# Reading an interface residue by residue: a minibinder on a LysR-family regulator

The target is a LysR family transcriptional regulator from Alphaproteobacteria, and the chain modelled here may be only one domain of it. Regulators of this family typically bind DNA through a helix-turn-helix near the start of the chain.

Target sequence: MLQHRQLEAFNAVMISGSTVRAAELMGVTQPAVSRLIAELEAAVRFGLFDRVRGRLVPTPEGKLFHREVEASFVGLDRLQNAAASIRDYGTGSIRIASLAAAGTVIVP

The binder is a 69-residue minibinder with four strands and a helix.

Starting design: SAYYFMPIKVNGKSYLLLVKFDEKKKTIKVIFKKGDEDKSYTITKTYKNPKDKEKALEEILKEVRKILQ

Here is the predicted structure of the unmutated complex.
Amino acid sequence: MLQHRQLEAFNAVMISGSTVRAAELMGVTQPAVSRLIAELEAAVRFGLFDRVRGRLVPTPEGKLFHREVEASFVGLDRLQNAAASIRDYGTGSIRIASLAAAGTVIVP
Amino acid sequence: SAYYFMPIKVNGKSYLLLVKFDEKKKTIKVIFKKGDEDKSYTITKTYKNPKDKEKALEEILKEVRKILQ
Repeated sequence: MLQHRQLEAFNAVMISGSTVRAAELMGVTQPAVSRLIAELEAAVRFGLFDRVRGRLVPTPEGKLFHREVEASFVGLDRLQNAAASIRDYGTGSIRIASLAAAGTVIVP
Repeated sequence: SAYYFMPIKVNGKSYLLLVKFDEKKKTIKVIFKKGDEDKSYTITKTYKNPKDKEKALEEILKEVRKILQ
């Protein structure tokens, strides 16, 4: 079963280029990011990265899978927006809703 | 520190941005890639008051779209 946190770690590594930097951006440890990636590779049953001189380099399968992950995050974003719209309609009052934080962390 | 992934579309192509907020430093950082290249782009803005967060993010997104154009 694919887990959202695994996909976030994968996105962060693909975008930032390293597990160390991804960990920094996510506010977790580098071993936690590496574990999430290893779990995701086990779940999809193909490698997402190769190791080249200690660097993680995306595999062709990883690049293809990342396109699908990006599409799923577009879908999630649409759901979050739809939920906000339904909430405003369901209250029966005019409210100016602030933009809600997306993803796994609440923006203070 | 808070983060989220923001999908955007530029010229019909979808991109996924990592947006990170640092409340202590009052900074917004956006990290993204232009394509399959190794290079990551990072744009950072600071803001003075919490009410200016949205404006700062808007300014970053303008620069992101310019780079991706």

In the starting model, the binder lays its strands across target helices. F5, on strand 1, is the greasy centre, resting against E8, N11, A12, I15 and F73 of the target. Around it, L16 meets N11 and E70, L18 meets A12 and L25, and I31 meets I15 and L25. P7 sits by V74 and D77. Polar contacts ring this core: Y3 hydrogen-bonds to E8, T42 to R21, and the side chains of K20, K33 and S40 to the target's backbone. D38 forms a salt bridge with R55.

Everything below is computed: a model predicts each structure and scores its interface, and that score, not a laboratory measurement, settles each outcome. Each variant is compared with the baseline, the best design so far.

## L16→G

L16 sits on strand 2, its side chain against the target's N11 and E70. What happens if the mutation L16→G removes that side chain?

Prediction: binding is severely impaired, and the baseline stays. The model no longer places the binder with any certainty, so there are no new contacts to read. Glycine has no side chain to cover N11 and E70, which probably contributes.

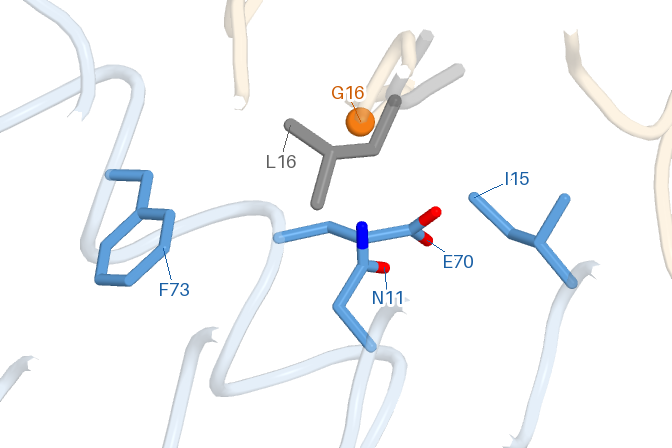
L16→G in close-up, with the old side chain gray, the new one orange and target residues N11, I15, E70 and F73 blue. The close-ups each come from a single predicted structure, whose polar contacts are dashed; the text goes by what most predictions agree on, which may be fewer bonds.

## F5→L

F5 fills the middle of the interface, touching E8, N11, A12, I15 and F73. Can leucine, also greasy but smaller and not aromatic, take its place?

Prediction: affinity decreases sharply, and F5 remains in the baseline. Again the model finds no placement it trusts. The likely reason is size and shape: leucine is hydrophobic too, but lacks the broad ring that reaches so many neighbours.

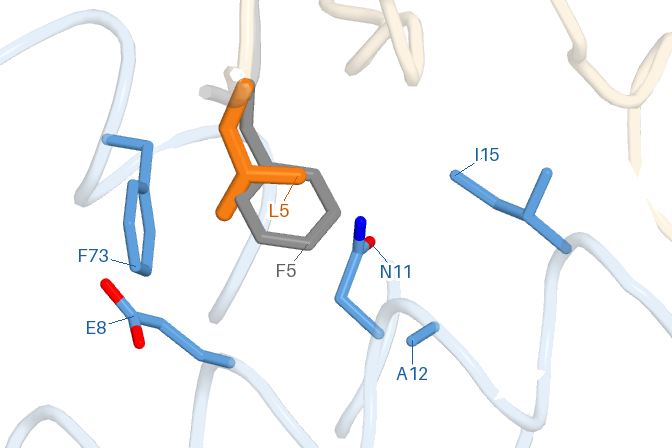
F5→L in close-up, with target residues E8, N11, A12, I15 and F73.

## E23→K and K33→A

E23 is in a loop with no steady target contact. K33, in another loop, hydrogen-bonds through its side chain to the backbone of M14 and lies against I15. What do the two mutations do together?

Prediction: this variant is expected to impair binding, so neither mutation is kept. A33 only grazes M14 and I15, while K23 finds no partner. The binder also shifts, losing L18's contact with A12 and S40's hydrogen bond to the backbone of I15. Alanine cannot make lysine's hydrogen bond, a plausible part of the loss, though the pair was not separated.

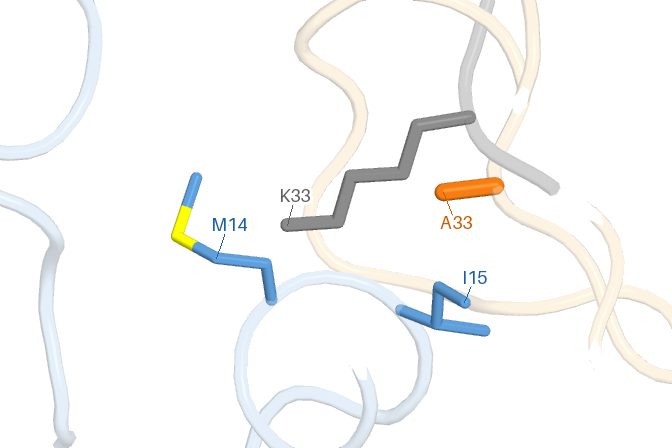
K33→A in close-up, with target residues M14 and I15.

## Y4→E, F32→V and E54→W

These positions lie at the margins. Y4 on strand 1 has no steady contact, F32 on strand 3 grazes I15, and E54 on the helix grazes L99. Does changing all three matter?

Prediction: binding is strongly impaired, and the baseline is unchanged. None of the new residues gains a steady contact, and the binder moves. Y3 gives up E8 and M26 for L25, including a backbone-to-backbone hydrogen bond, while P7 picks up F73. Losing Y3's original contacts may hurt, but the model does not show which mutation is responsible.

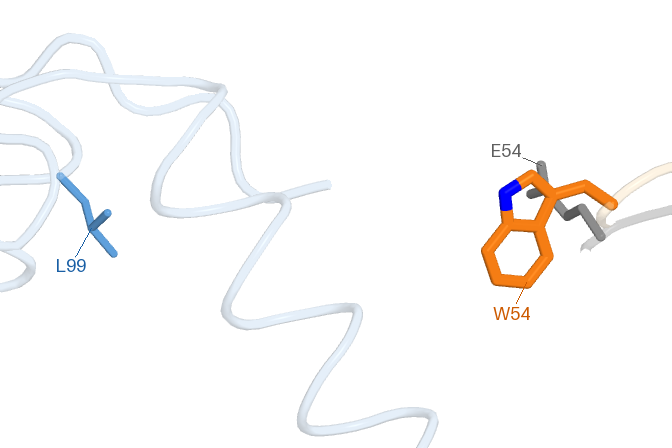
E54→W in close-up, with target residue L99.

## L18→E, K29→R and E54→D

L18, on strand 2, rests against A12 and L25. K29 grazes L25 from strand 3, and E54 grazes L99 from the helix. How does the interface take an acid at 18 alongside two mutations that preserve charge?

Prediction: affinity falls steeply, and all three mutations are dropped. The model gives no dependable pose. A charged glutamate is a poor match for the greasy side chains of A12 and L25, so L18→E is a reasonable suspect, though not an isolated one.

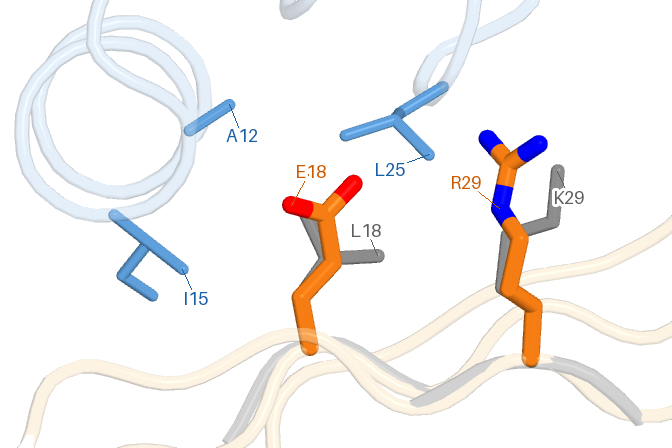
L18→E and K29→R, laid onto the earlier design's pose, with target residues A12, I15 and L25.

## Y4→E, P7→E and L17→G

P7, on strand 1, sits against V74 and D77. Y4 has no steady contact, and L17 on strand 2 grazes I15. What follows from two new acids and a glycine?

Prediction: the variant is predicted to impair binding badly, leaving the baseline as it was. No reliable pose emerges. Glutamate at 7 would bring negative charge towards D77, also negative, which probably does not help; the shares of the other two mutations remain unknown.

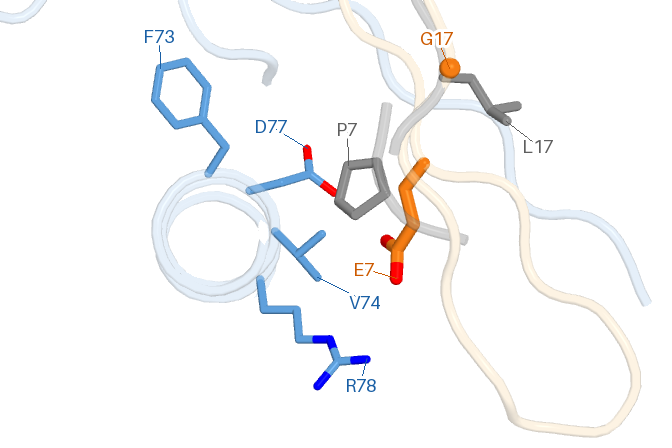
P7→E and L17→G in close-up, with target residues F73, V74, D77 and R78.

## T42→E

T42, on strand 4, hydrogen-bonds to the target's R21. Would a negatively charged side chain suit this spot?

Prediction: binding improves, and E42 joins the baseline. The hydrogen bond gives way to a salt bridge with R21. Because this is the only mutation, the gain belongs to it, and the pairing of opposite charges is the likely reason.

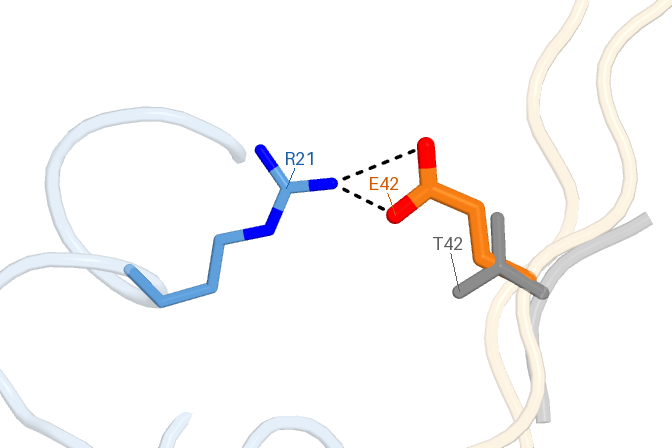
T42→E in close-up, with target residue R21.

## S1→Y and L18→F

S1 is in a loop, away from the target. L18 now touches I15 as well as A12 and L25 in the baseline model. Can a tyrosine at the start of the chain and a larger ring at 18 be accommodated?

Prediction: affinity decreases, and the baseline keeps S1 and L18. Y1 finds no steady contact. F18 holds on to L25 but loses A12 and I15, and the binder shifts. L16 trades I15 for F73, and S40 loses its hydrogen bond to the backbone of I15. The bulkier ring may fit poorly in this pose, but S1→Y came with it, so the cause stays open.

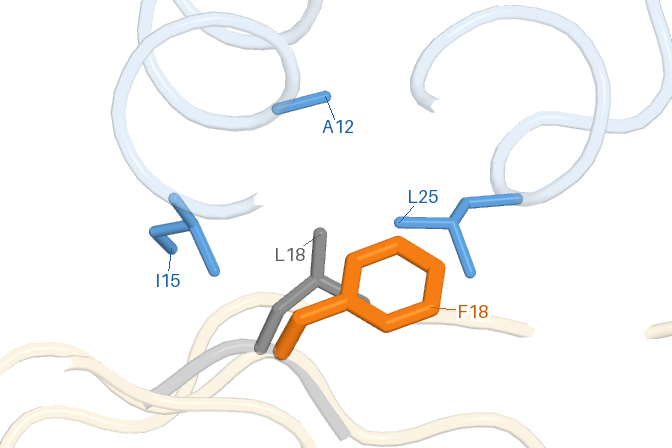
L18→F in close-up, with target residues A12, I15 and L25.

## K20→A and K29→T

K20, on strand 2, hydrogen-bonds through its side chain to the backbone of L25 and also lies along that residue. K29, on strand 3, grazes R21. What if both lysines become small, uncharged residues?

Prediction: this variant is predicted to improve binding, and both mutations are carried forward. A20 keeps its contact with L25 but loses the hydrogen bond, while T29 now rests against L25. Elsewhere, L16 swaps I15 for F73, and I31 gains S16. Taking a positive charge away from near R21 may help, but the two mutations are not separated.

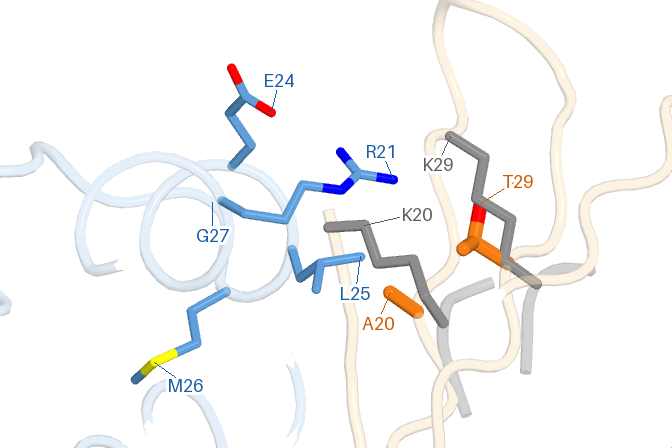
K20→A and K29→T in close-up, with target residues R21, E24, L25, M26 and G27.

## P7→Y

P7 still lies against V74 and D77. Could a large aromatic ring cover them better?

Prediction: binding is greatly impaired, and P7 stays. Y7 touches the same V74 and D77, so the contacts do not explain the drop. Tyrosine's much greater bulk is one possible reason.

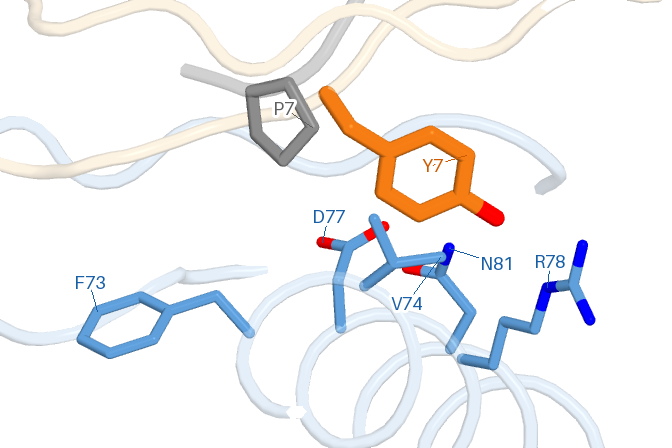
P7→Y in close-up, with target residues F73, V74, D77, R78 and N81.

## L18→Y and E42→A

Here L18 touches A12 and L25, and E42 holds its salt bridge with R21. What happens when 18 gains a polar aromatic ring and 42 loses its charge?

Prediction: affinity drops heavily, and neither mutation is adopted. Y18 keeps L25 and hydrogen-bonds to its backbone, but leaves A12. A42 has no steady partner, so the salt bridge is gone. The binder also shifts: A20 and T29 lose L25, I31 loses S16, and P7 gains F73. Alanine's lack of charge is a likely contributor, though the result belongs to the pair.

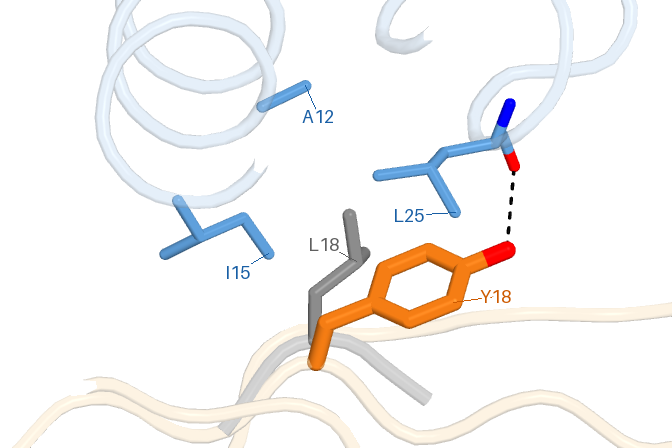
L18→Y in close-up, with target residues A12, I15 and L25.

## I31→R, K33→G and E42→K

I31, on strand 3, rests against I15, S16 and L25. K33 contacts I15 and the backbone of M14, and E42 pairs with R21. How does the interface respond when all three change character?

Prediction: the variant is expected to impair binding severely, and the baseline holds. The model offers no pose worth interpreting. Lysine at 42 would set positive charge against positive R21, a probable problem, but the damage cannot be divided among the three.

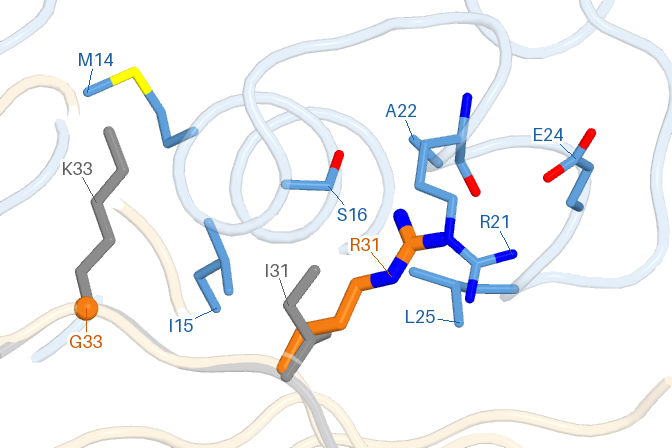
I31→R and K33→G, laid onto the earlier design's pose, with target residues M14, I15, S16, R21, A22, E24 and L25.

## F5→Y and L16→Y

F5 sits at the centre of the interface, and L16 beside it meets E70 and F73. Do two tyrosines work in their place?

Prediction: binding suffers a large loss, so F5 and L16 remain. Y5 keeps N11, I15 and F73 but loses E8 and A12, while Y16 keeps E70 and loses F73. The pose moves, and L18 gains I15. Tyrosine adds a polar hydroxyl to a mostly greasy area, which may be unwelcome, though neither position was tested alone here.

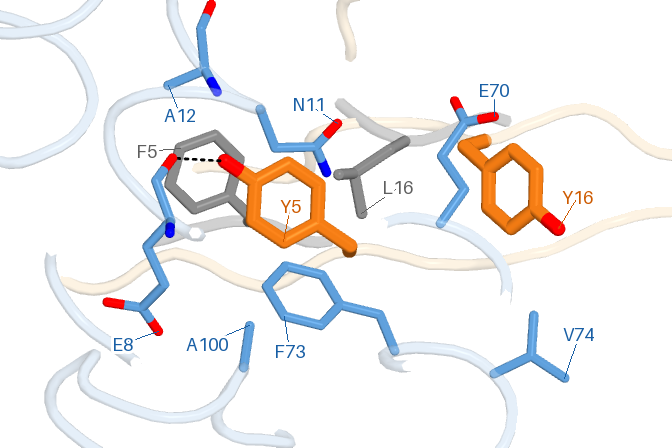
F5→Y and L16→Y in close-up, with target residues E8, N11, A12, E70, F73, V74 and A100.

## L18→F

This mutation came earlier with S1→Y. What does it do by itself, in the current baseline?

Prediction: affinity is essentially unchanged, and L18 is retained. F18 keeps A12 and L25 and adds I15, while L16 exchanges F73 for I15. Both side chains are hydrophobic, which probably explains why the swap is tolerated. The earlier loss therefore cannot simply be blamed on phenylalanine: S1→Y was present, and the baseline was different.

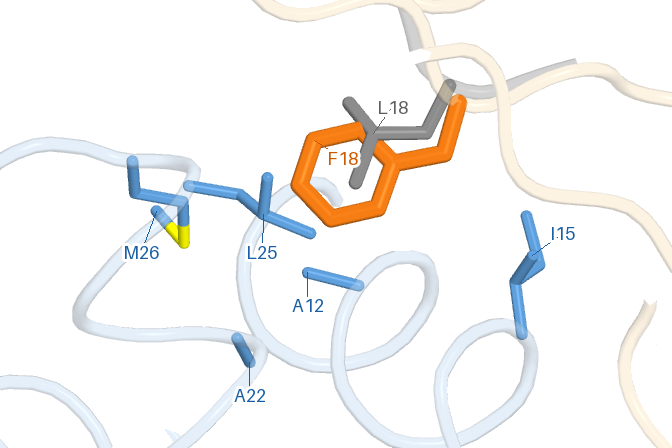
L18→F in close-up, with target residues A12, I15, A22, L25 and M26.

## Y3→M

Y3, on strand 1, hydrogen-bonds to E8 and rests against E8 and M26. Can methionine, flexible and greasy, stand in?

Prediction: the mutation is predicted to impair binding, and Y3 is kept. M3 still meets M26 and gains L25, but E8 is left without its partner. The binder shifts, with L18 gaining I15 and T29 losing L25. Methionine's side chain cannot replace the tyrosine hydroxyl's hydrogen bond, a likely reason for the decline.

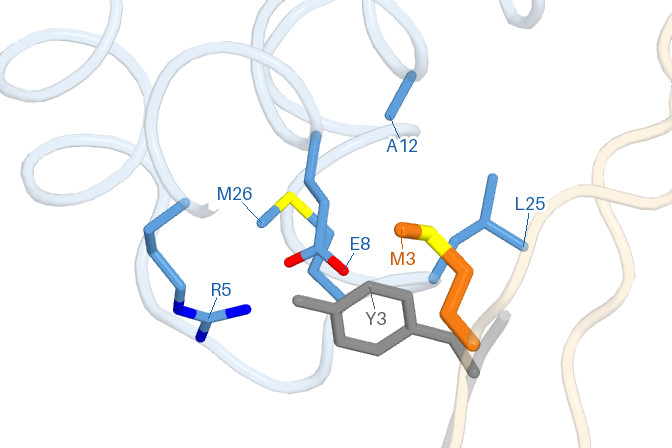
Y3→M in close-up, with target residues R5, E8, A12, L25 and M26.

## A2→S, D36→E and E37→D

A2 begins strand 1, while D36 and E37 share a loop; none has a steady target contact. Can a small polar swap and two acid-for-acid exchanges change anything?

Prediction: binding improves, and all three mutations enter the baseline. E36 now forms a salt bridge with R67 and lies against K63, while D37 forms a salt bridge with K63. S2 only grazes L25. The new pairs of opposite charge are the likeliest source of the gain, although the three mutations arrived together.

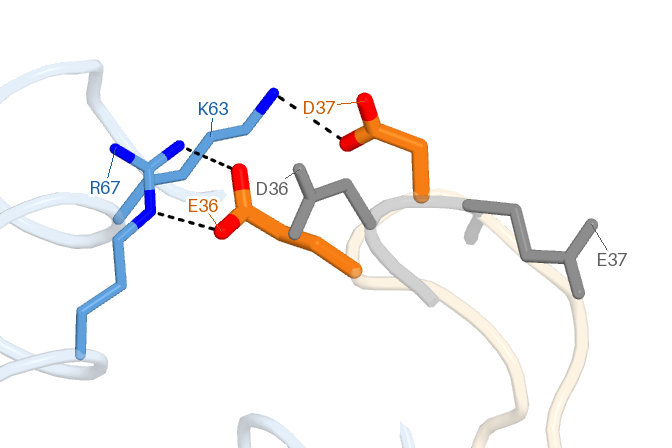
D36→E and E37→D in close-up, with target residues K63 and R67.

## The final design

The last variant is the overall best. It carries A2→S, K20→A, K29→T, D36→E, E37→D and T42→E, and is predicted to bind far better than the starting design. The model is confident in its interface.

Final design: SSYYFMPIKVNGKSYLLLVAFDEKKKTITVIFKKGEDDKSYEITKTYKNPKDKEKALEEILKEVRKILQ

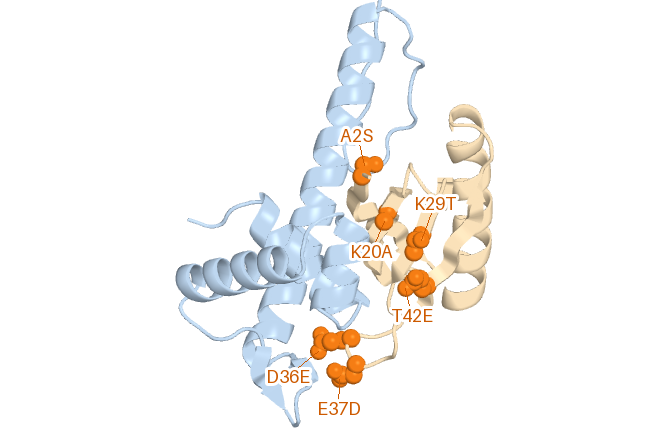
The whole final complex, with the target pale blue, the binder pale orange and the side chains that differ from the start shown as orange spheres.

## What this target wants from a binder

The predictions favor a greasy core edged with well-placed charge. At the centre, position 5 wants phenylalanine: leucine alone fails badly, and tyrosine fails alongside L16→Y. Position 16 favors leucine, since glycine costs a great deal. Position 18 suits a hydrophobic side chain, with leucine and phenylalanine about equal in the later baseline; glutamate and tyrosine appear only in losing combinations. I31 also belongs to this core, and arginine there is a doubtful choice, though tested only in company.

At the edges, position 3 favors tyrosine, which can both hydrogen-bond to E8 and cover M26. Position 7 favors compact proline, as tyrosine does poorly even with the same contacts. K33 appears worth keeping for its bond to the backbone of M14, since both variants that lose it decline, each with other mutations present. S40 makes a similar bond to I15 but was never mutated.

Charge should answer charge. An acid at 42 suits R21, and acids at 36 and 37 appear to suit R67 and K63. Small residues at 20 and 29 look favorable as a pair. The things to avoid are lost side chains in the core, acids facing its greasy patches, and like charges placed together. Contacts alone are not a guarantee, as P7→Y shows, and whether any of these designs truly binds remains unknown.